Side-chain swaps in a minibinder against a Rhizobium single-stranded DNA-binding protein

The target was a single-stranded DNA-binding protein from an unclassified Rhizobium, possibly one domain of it. The site lay mainly on its β-strands, where nonpolar residues sat among polar and charged ones. In this account, all structures and binding effects come from computation, and none were measured.

Target sequence: MFDKASFEIIGRVGKIKTFDKVVRVSIASNASYKENGEWVDRTNWNEVAIFDRSIRTFVEKNITAGDCVRIVGTLRQNSFERNGETVYTIELAAESFSRQPKKAAAEE

Starting binder sequence: SNSGYEAMLRQALAMMRRFLRENGEKEAKETGKRIIVAVRLWRFNEDGSEEEVEVELSPEEFDRFAEEVLGDPNADPFAVLRKVKQ

The two are predicted to dock like this:
């Protein structure tokens, strides 16, 4: 059931945290909405986990804070066992990660 | 607040709570092990500061956490998490 839950995020890279088997990337996406008759600018933050070695390598070599990116992936339940316990987590797992143009001038 | 982060968090909480309610006792019986739910909350504040917390919850604690967050679209998940762990 979880493997059918997908997400798409288009936004700007905040932080990139590199670990042995995963890269974690924060993504800010902007959304404006109307509240009490006024427009409010809003930044949505999401953390995405990248387990795929090819995607991790691409991000580590080519992506920096501020880059505009598009990420597609799945909500995944993960579990692992330790002495006396089964531990469950849910992550946003990237299946594709691409750089997007910021502006025409910025692409140069 | 109702950020895209919070919308995805709420989806994840609902999925995990449904999984545990449907399968938790069976999983504990099959493995002989206690069930733990690790919850990681993370956000950037408007001043640029970062808040990150990881806690481990029992299924009962997780159910209370999820119930309060899912039942109130204005709930602050960080505040709710601290309340559940008290």
């Amino acid at each position: 059931m979880f493997d059918k839950a997908s997400f798409e995020i288009i936004g700007r890279v905040g932080k990139i945290k590199t670990f042995d088997k995963v890269v974690r990337v924060s993504i800010a996406s902007n959304a404006s909405y109307k509240e009490n008759g006024e427009w409010v600018d809003r930044t949505n933050w999401n953390e995405v986990a990248i387990f795929d070695r090819s995607i991790r390598t691409f991000v580590e070599k080519n992506i920096t804070a501020g880059d505009c990116v598009r990420i597609v992936g799945t909500l995944r339940q993960n579990s692992f066992e330790r002495n006396g316990e089964t531990v469950y987590t849910i992550e946003l797992a990237a299946e594709s990660f691409s750089r997007q143009p910021k502006k025409a001038a910025a692409e140069e | 607040s109702n950020s895209g982060y919070e919308a995805m968090l709420r989806q994840a909480l609902a999925m995990m709570r449904r999984f545990l309610r449907e399968n938790g006792e069976k999983e504990a019986k099959e493995t002989g092990k206690r069930i733990i739910v690790a919850v990681r909350l993370w956000r950037f504040n408007e001043d640029g500061s970062e808040e990150e917390v990881e806690v481990e919850l029992s299924p009962e604690e997780f159910d209370r956490f999820a119930e309060e967050v899912l039942g109130d679209p204005n709930a602050d998940p960080f505040a709710v998490l601290r309340k559940v762990k008290q």

The 86-residue binder met the target with its first helix and two strands, the first of which paired with the target backbone around Thr86 and Tyr88. Each variant was compared with the baseline, the best design up to that point. All swaps were in the binder.

1. M15W replaced a helix methionine that lay against target Ala5 and Leu75. Predicted binding was essentially unchanged, and the swap was not kept. The tryptophan rested on target Arg76 and Gln77 instead, and binder Asn2 gained a hydrogen bond to target Asn44. The larger side chain apparently traded one patch for another.

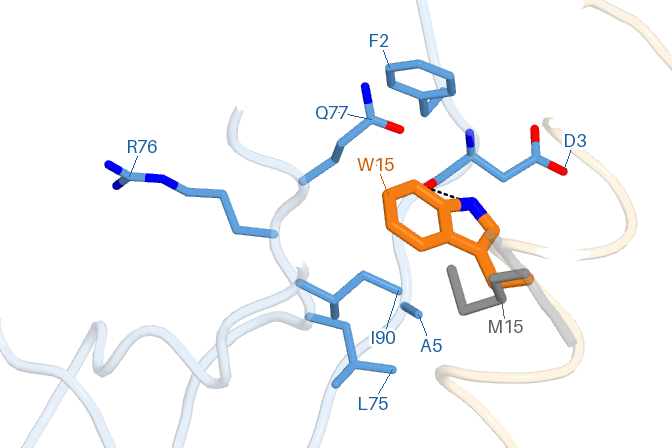
M15W near target Ala5, Leu75, Arg76 and Gln77, with the old side chain in gray, the new one in orange and target residues in blue. Each close-up shows one of several predicted models, with close polar atoms joined by dashes; the discussion ignores those that don't recur across predictions.

2. F19L shortened a helix side chain that contacted target Gln77 and Tyr88. Predicted binding was weaker, and the baseline stood. The variant could not be placed reliably on the target. Leucine may have lacked the reach or flat surface that phenylalanine offered Tyr88.

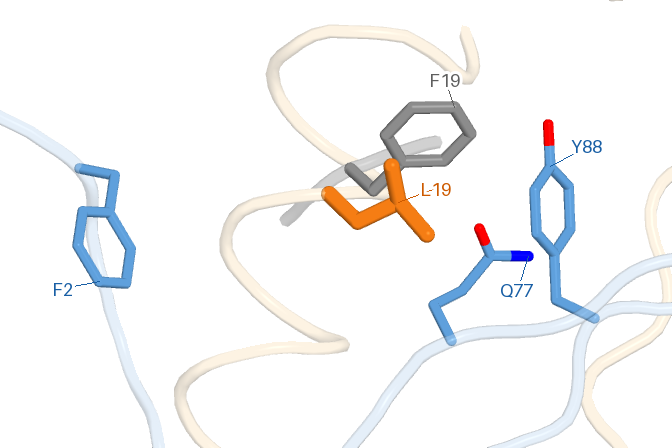
F19L with target Phe2, Gln77 and Tyr88.

3. R34Y+V37L altered the first strand. Arg34 had made backbone hydrogen bonds to target Gly84 and Thr86 and a salt bridge to Glu85, while Val37 only grazed Tyr88. The pair was computed to be strongly unfavorable and was dropped. No dependable pose emerged. Loss of the salt bridge was a plausible cause, though the effect of Leu37 could not be separated.

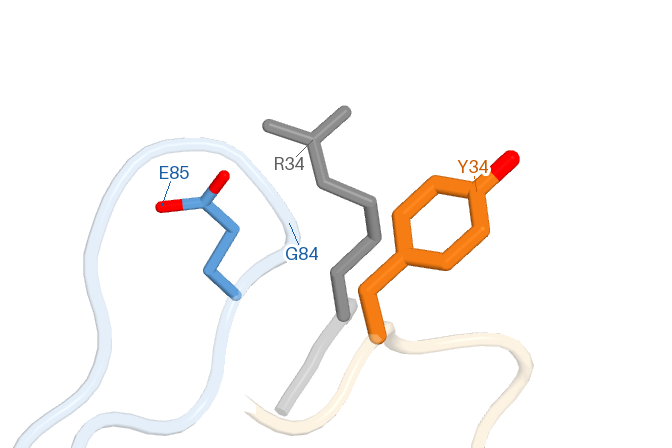
R34Y beside target Gly84 and Glu85.

4. F44M exchanged a first-strand ring that lay against target Lys15 and Trp45. Predicted binding was much stronger, and this variant became the baseline. Met44 kept only the Trp45 contact, but binder Tyr5 gained a backbone hydrogen bond to target Asn46 and contacts with Glu47 and Leu92. The flexible side chain probably let the nearby end of the helix settle more closely.

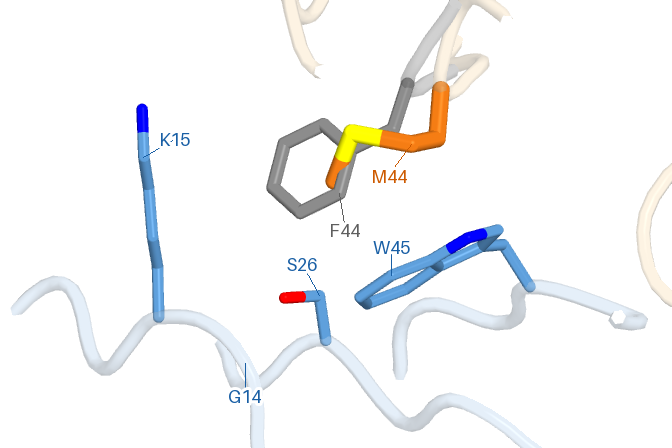
F44M with target Lys15, Ser26 and Trp45.

5. In K33L+W42R, the loop lysine had touched target Gly84 and Glu85 and formed a salt bridge with Glu81. The strand tryptophan had covered target Ser26, Trp45 and Asn46 and hydrogen-bonded to Glu47. The combination was computed to be highly unfavorable and was discarded. Its position on the target was uncertain, and either the lost charge pair or the lost ring could have been responsible.

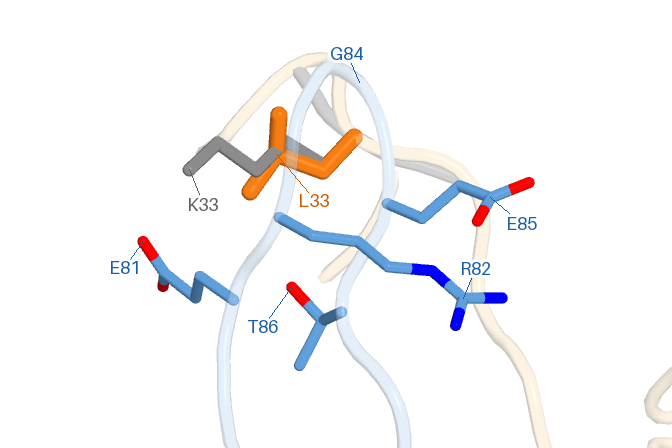
K33L near target Glu81, Gly84 and Glu85, with the variant laid onto the earlier design's pose.

6. M15I+R40Q changed a methionine that now touched target Phe2, Asp3, Lys4, Leu75 and Ile90, and an arginine that paired with target Glu47 close to the positive Lys17 and Arg24. Weaker binding was predicted, so neither swap was kept. Ile15 reached only Asp3. Gln40 hydrogen-bonded to Arg24 but made no salt bridge, and binder Glu50 lost its own to target Lys15. Both reduced packing and lost charge pairs may have contributed.

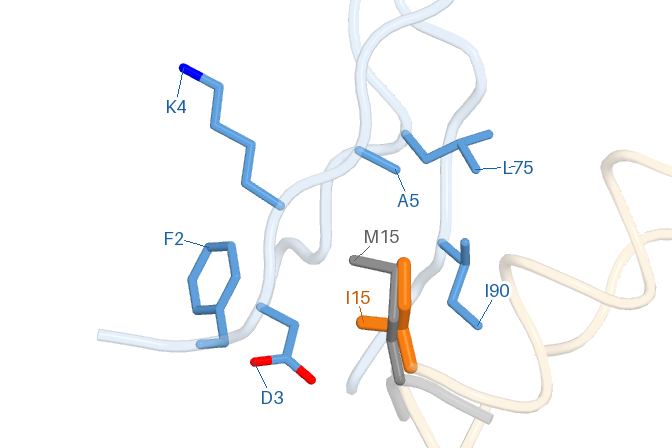
M15I among target Phe2, Asp3, Lys4, Leu75 and Ile90.

7. M8E put a charge on the helix where methionine had nestled against target Phe7, Leu75 and Leu92. The swap was computed to be unfavorable and was rejected. Glu8 merely brushed target Ala5, Ser6 and Leu75. Binder Tyr5 lost its hydrogen bond to Asn46 and its Glu47 contact, and binder Met15 left Leu75. A carboxylate, which is costly to strip of water, probably suited this nonpolar patch poorly.

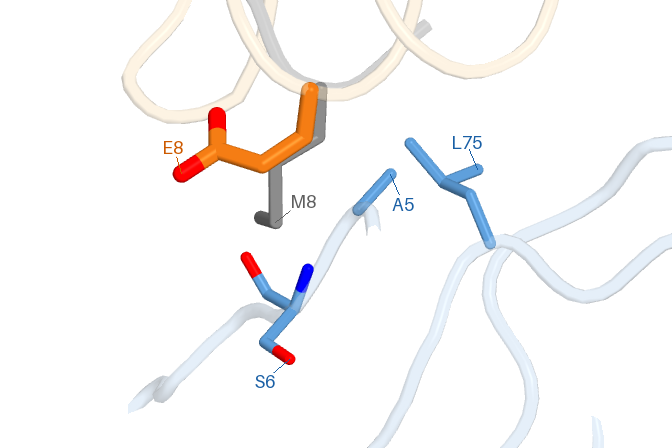
M8E near target Ala5, Ser6 and Leu75, with the old binder laid onto the new pose.

8. I35T+E50Q+E52Y involved both strands. Ile35 had rested on target Tyr88, Glu50 had formed salt bridges with target Lys15 and Lys17, and Glu52 had paired with Lys17. Predicted binding was far weaker, and the baseline was retained. Thr35 still met Tyr88, but Gln50 and Tyr52 hardly reached the target, and binder Tyr5 lost several contacts. Removing the acids that faced the lysines was the likeliest cause, although no swap was tested alone.

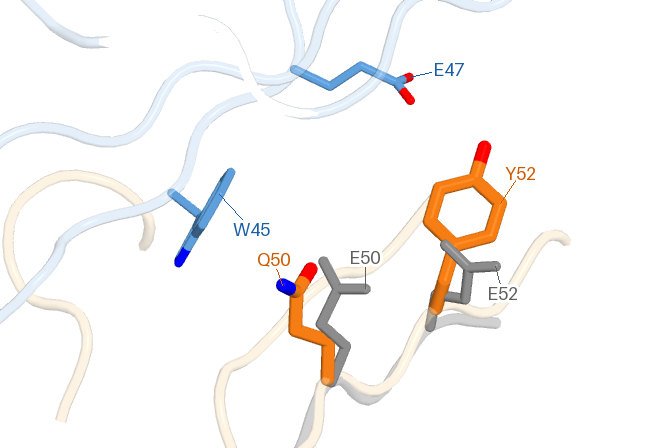
E50Q and E52Y near target Trp45 and Glu47, with the old binder laid onto the new pose.

9. M16W+E27I changed two helix residues. Met16 had contacted target Gln77, Tyr88 and Thr89, whereas Glu27 only skimmed Tyr88. The pair was computed to be roughly neutral and was not adopted. Trp16 touched target Phe2, Gln77, Tyr88 and Ile90, and Ile27 stayed peripheral. Binder Phe62 gained contact with Ile90 while Ala12 and Met15 lost it, suggesting that the added bulk only redistributed the packing.

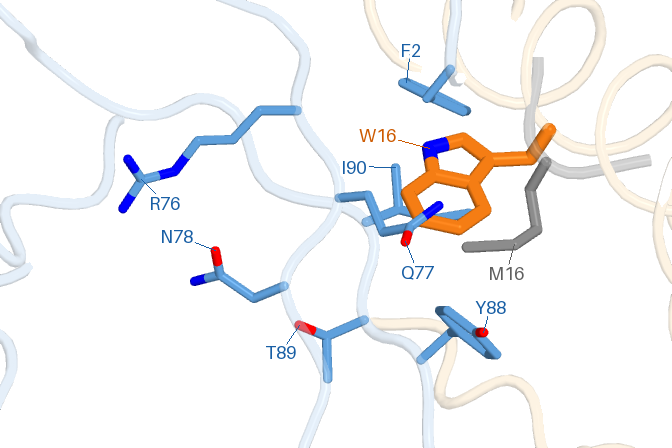
M16W with target Phe2, Gln77, Tyr88, Thr89 and Ile90.

10. S3N+M16N+I36L replaced a loop serine marginally touching target Arg42, Asn44 and Trp45, the methionine on Gln77, Tyr88 and Thr89, and a backbone-paired isoleucine lying on Glu85 and Val87. Predicted binding was weaker, and the variant was set aside. Asn3 remained marginal, and Asn16 made only glancing contacts. Leu36 kept the backbone bonds and Val87 but lost Glu85. The short, polar Asn16 probably left target surface uncovered, though Leu36 may have shared the cost.

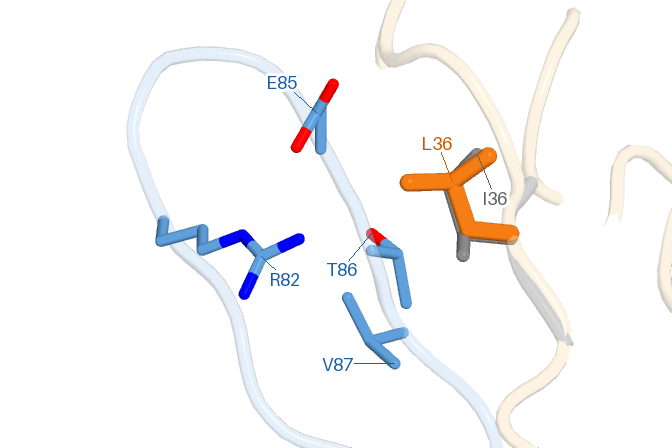
I36L with target Glu85, Thr86 and Val87.

11. S3N+R40K combined the same peripheral serine swap with a change to the arginine that lay on target Arg24 and paired with Glu47. Predicted binding stayed about level, leaving the baseline in place. Asn3 grazed target Asn44, and Lys40 preserved the salt bridge. Set beside variant 6, this suggested that a positive charge at position 40 was useful and that either basic residue could supply it.

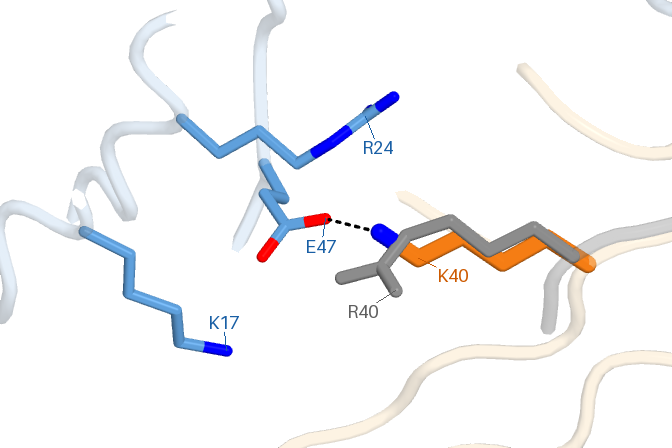
R40K with target Lys17, Arg24 and Glu47.

12. S3V+W42S replaced the loosely engaged serine and the tryptophan that spanned target Ser26, Trp45, Asn46 and Glu47. The variant was computed to be strongly unfavorable and was dropped. Val3 made no lasting contact, Ser42 scarcely reached Glu47, and binder Tyr5 came away from Glu47 and Leu92. Since Ser3 had touched so little, loss of the broad indole ring and its hydrogen bond was the more likely cause.

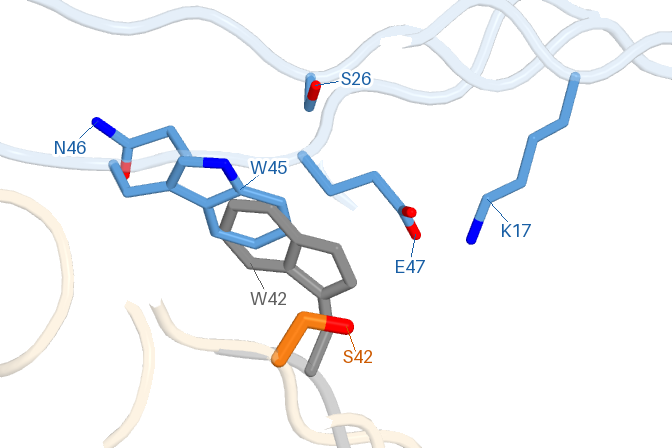
W42S with target Ser26, Trp45, Asn46 and Glu47.

13. K33A+R34V+E56V removed charges that had formed salt bridges with target Glu81, Glu85 and Arg82, respectively. Much weaker binding was predicted, and none of the swaps was kept. The variant had no trustworthy pose. These charge pairs may together have held the paired strands in register, but their individual shares were unresolved.

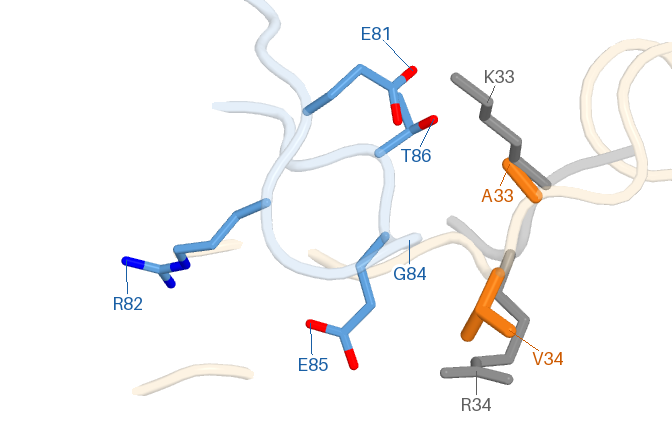
K33A and R34V near target Glu81, Arg82 and Glu85.

14. N2G+A12M changed a loop asparagine that grazed target Arg42 and a helix alanine that touched target Ile90. The pair was computed to be favorable and became the baseline. Gly2 made only light contacts, whereas Met12 extended across target Leu75, Ile90, Glu91 and Leu92. The longer side chain probably filled a largely hydrophobic space that alanine had left open, although a contribution from Gly2 was not excluded.

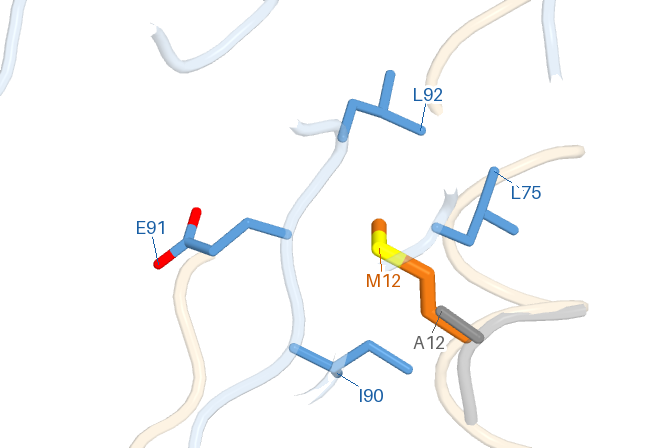
A12M with target Leu75, Ile90, Glu91 and Leu92.

15. In Q11E+F19R+E54D, Gln11 had rested on target Leu75, Phe19 had met Phe2, Gln77 and Tyr88, and Glu54 had been at the fringe of Arg24. Predicted binding hardly changed, so the baseline stood. Glu11 kept Leu75, Arg19 kept Phe2 and Tyr88, and Asp54 had no persistent contact. Binder Glu27 gained a hydrogen bond to Tyr88. Arginine's long chain and flat end may have substituted for the ring better than leucine did in variant 2.

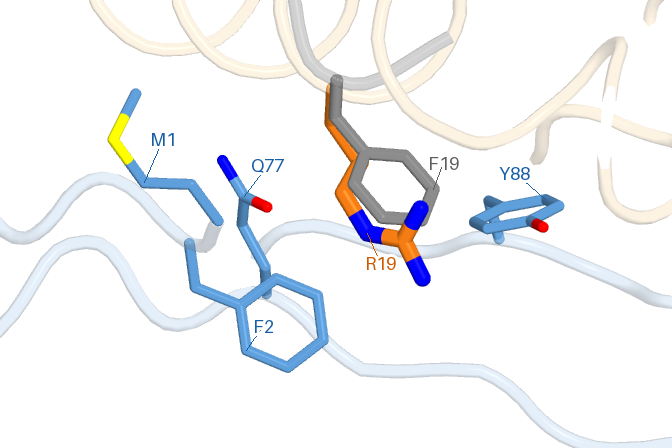
F19R with target Phe2, Gln77 and Tyr88.

16. R34E+V37K+E54V reversed the charge that paired with target Glu85 and changed residues lightly touching target Tyr88 and Arg24. This set was computed to be highly unfavorable and was discarded. No reliable complex was obtained. Repulsion between Glu34 and target Glu85 was plausible, and every variant lacking Arg34 had fared poorly, though always with other swaps present.

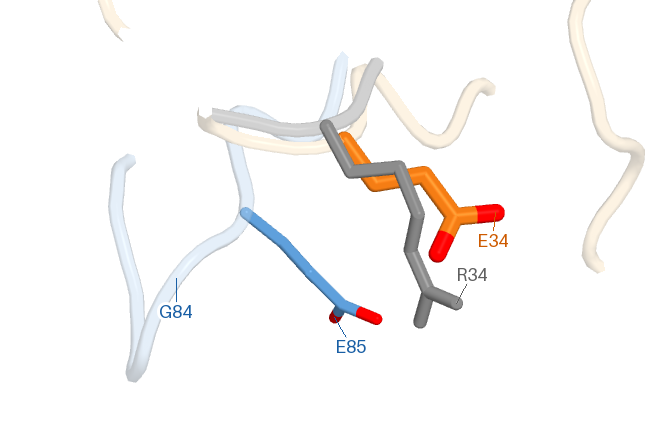
R34E beside target Gly84 and Glu85, with the variant laid onto the earlier design's pose.

17. Q11R+M15Q+A38V replaced the glutamine on target Leu75, the methionine on Asp3, Leu75 and Ile90, and an alanine whose backbone paired with Tyr88. Predicted binding was stronger, and the swaps were carried forward. Arg11 kept Leu75 and hydrogen-bonded to the backbone of target Ser6. Gln15 kept Asp3 and Ile90 and bonded to the Leu75 backbone. Val38 retained the strand pairing and added contact with Thr89. Each appeared to add an interaction with little sacrifice, but none could be credited alone.

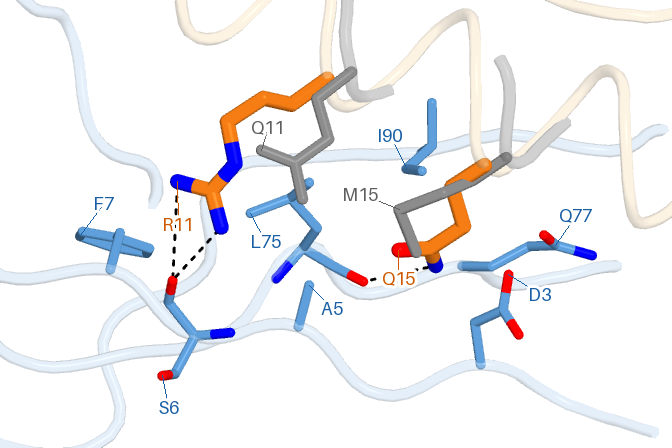
M15Q and Q11R with target Asp3, Ser6, Leu75 and Ile90.

Variant 17 was the best design overall. It carried N2G+Q11R+A12M+M15Q+A38V+F44M, its interface was modelled with confidence, and its predicted binding was much stronger than that of the starting design.

Final binder sequence: SGSGYEAMLRRMLAQMRRFLRENGEKEAKETGKRIIVVVRLWRMNEDGSEEEVEVELSPEEFDRFAEEVLGDPNADPFAVLRKVKQ

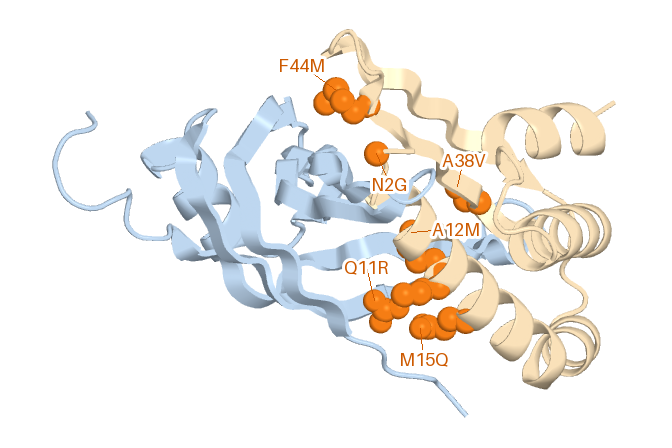
The whole final complex, with the target in pale blue, the binder in pale orange and the side chains that differ from the start as orange spheres.

Taken together, the predictions favored a helix that covered the target's hydrophobic patch of Phe7, Leu75, Ile90 and Leu92 with long nonpolar side chains, here binder Met8 and Met12. At the edge of that patch, Arg11 and Gln15 offered hydrogen bonds to the target backbone. Target Tyr88 appeared to suit sizeable side chains at binder positions 16 and 19. Near target Trp45, the predictions favored a large ring at position 42 and methionine over phenylalanine at 44, with binder Tyr5 seated against Asn46 and Glu47.

The favored designs also kept binder residues 34, 36 and 38 paired with the target strand and matched the surrounding charges. Binder Lys33 and Arg34 faced target Glu81 and Glu85, a basic residue at 40 faced Glu47, and binder Glu50, Glu52 and Glu56 served target Lys15, Lys17 and Arg82. Much of this evidence came from combined swaps. The changes to avoid, by these predictions, were an acid at position 8, leucine at 19, small polar residues at 16 or 42, and removal or reversal of the paired charges.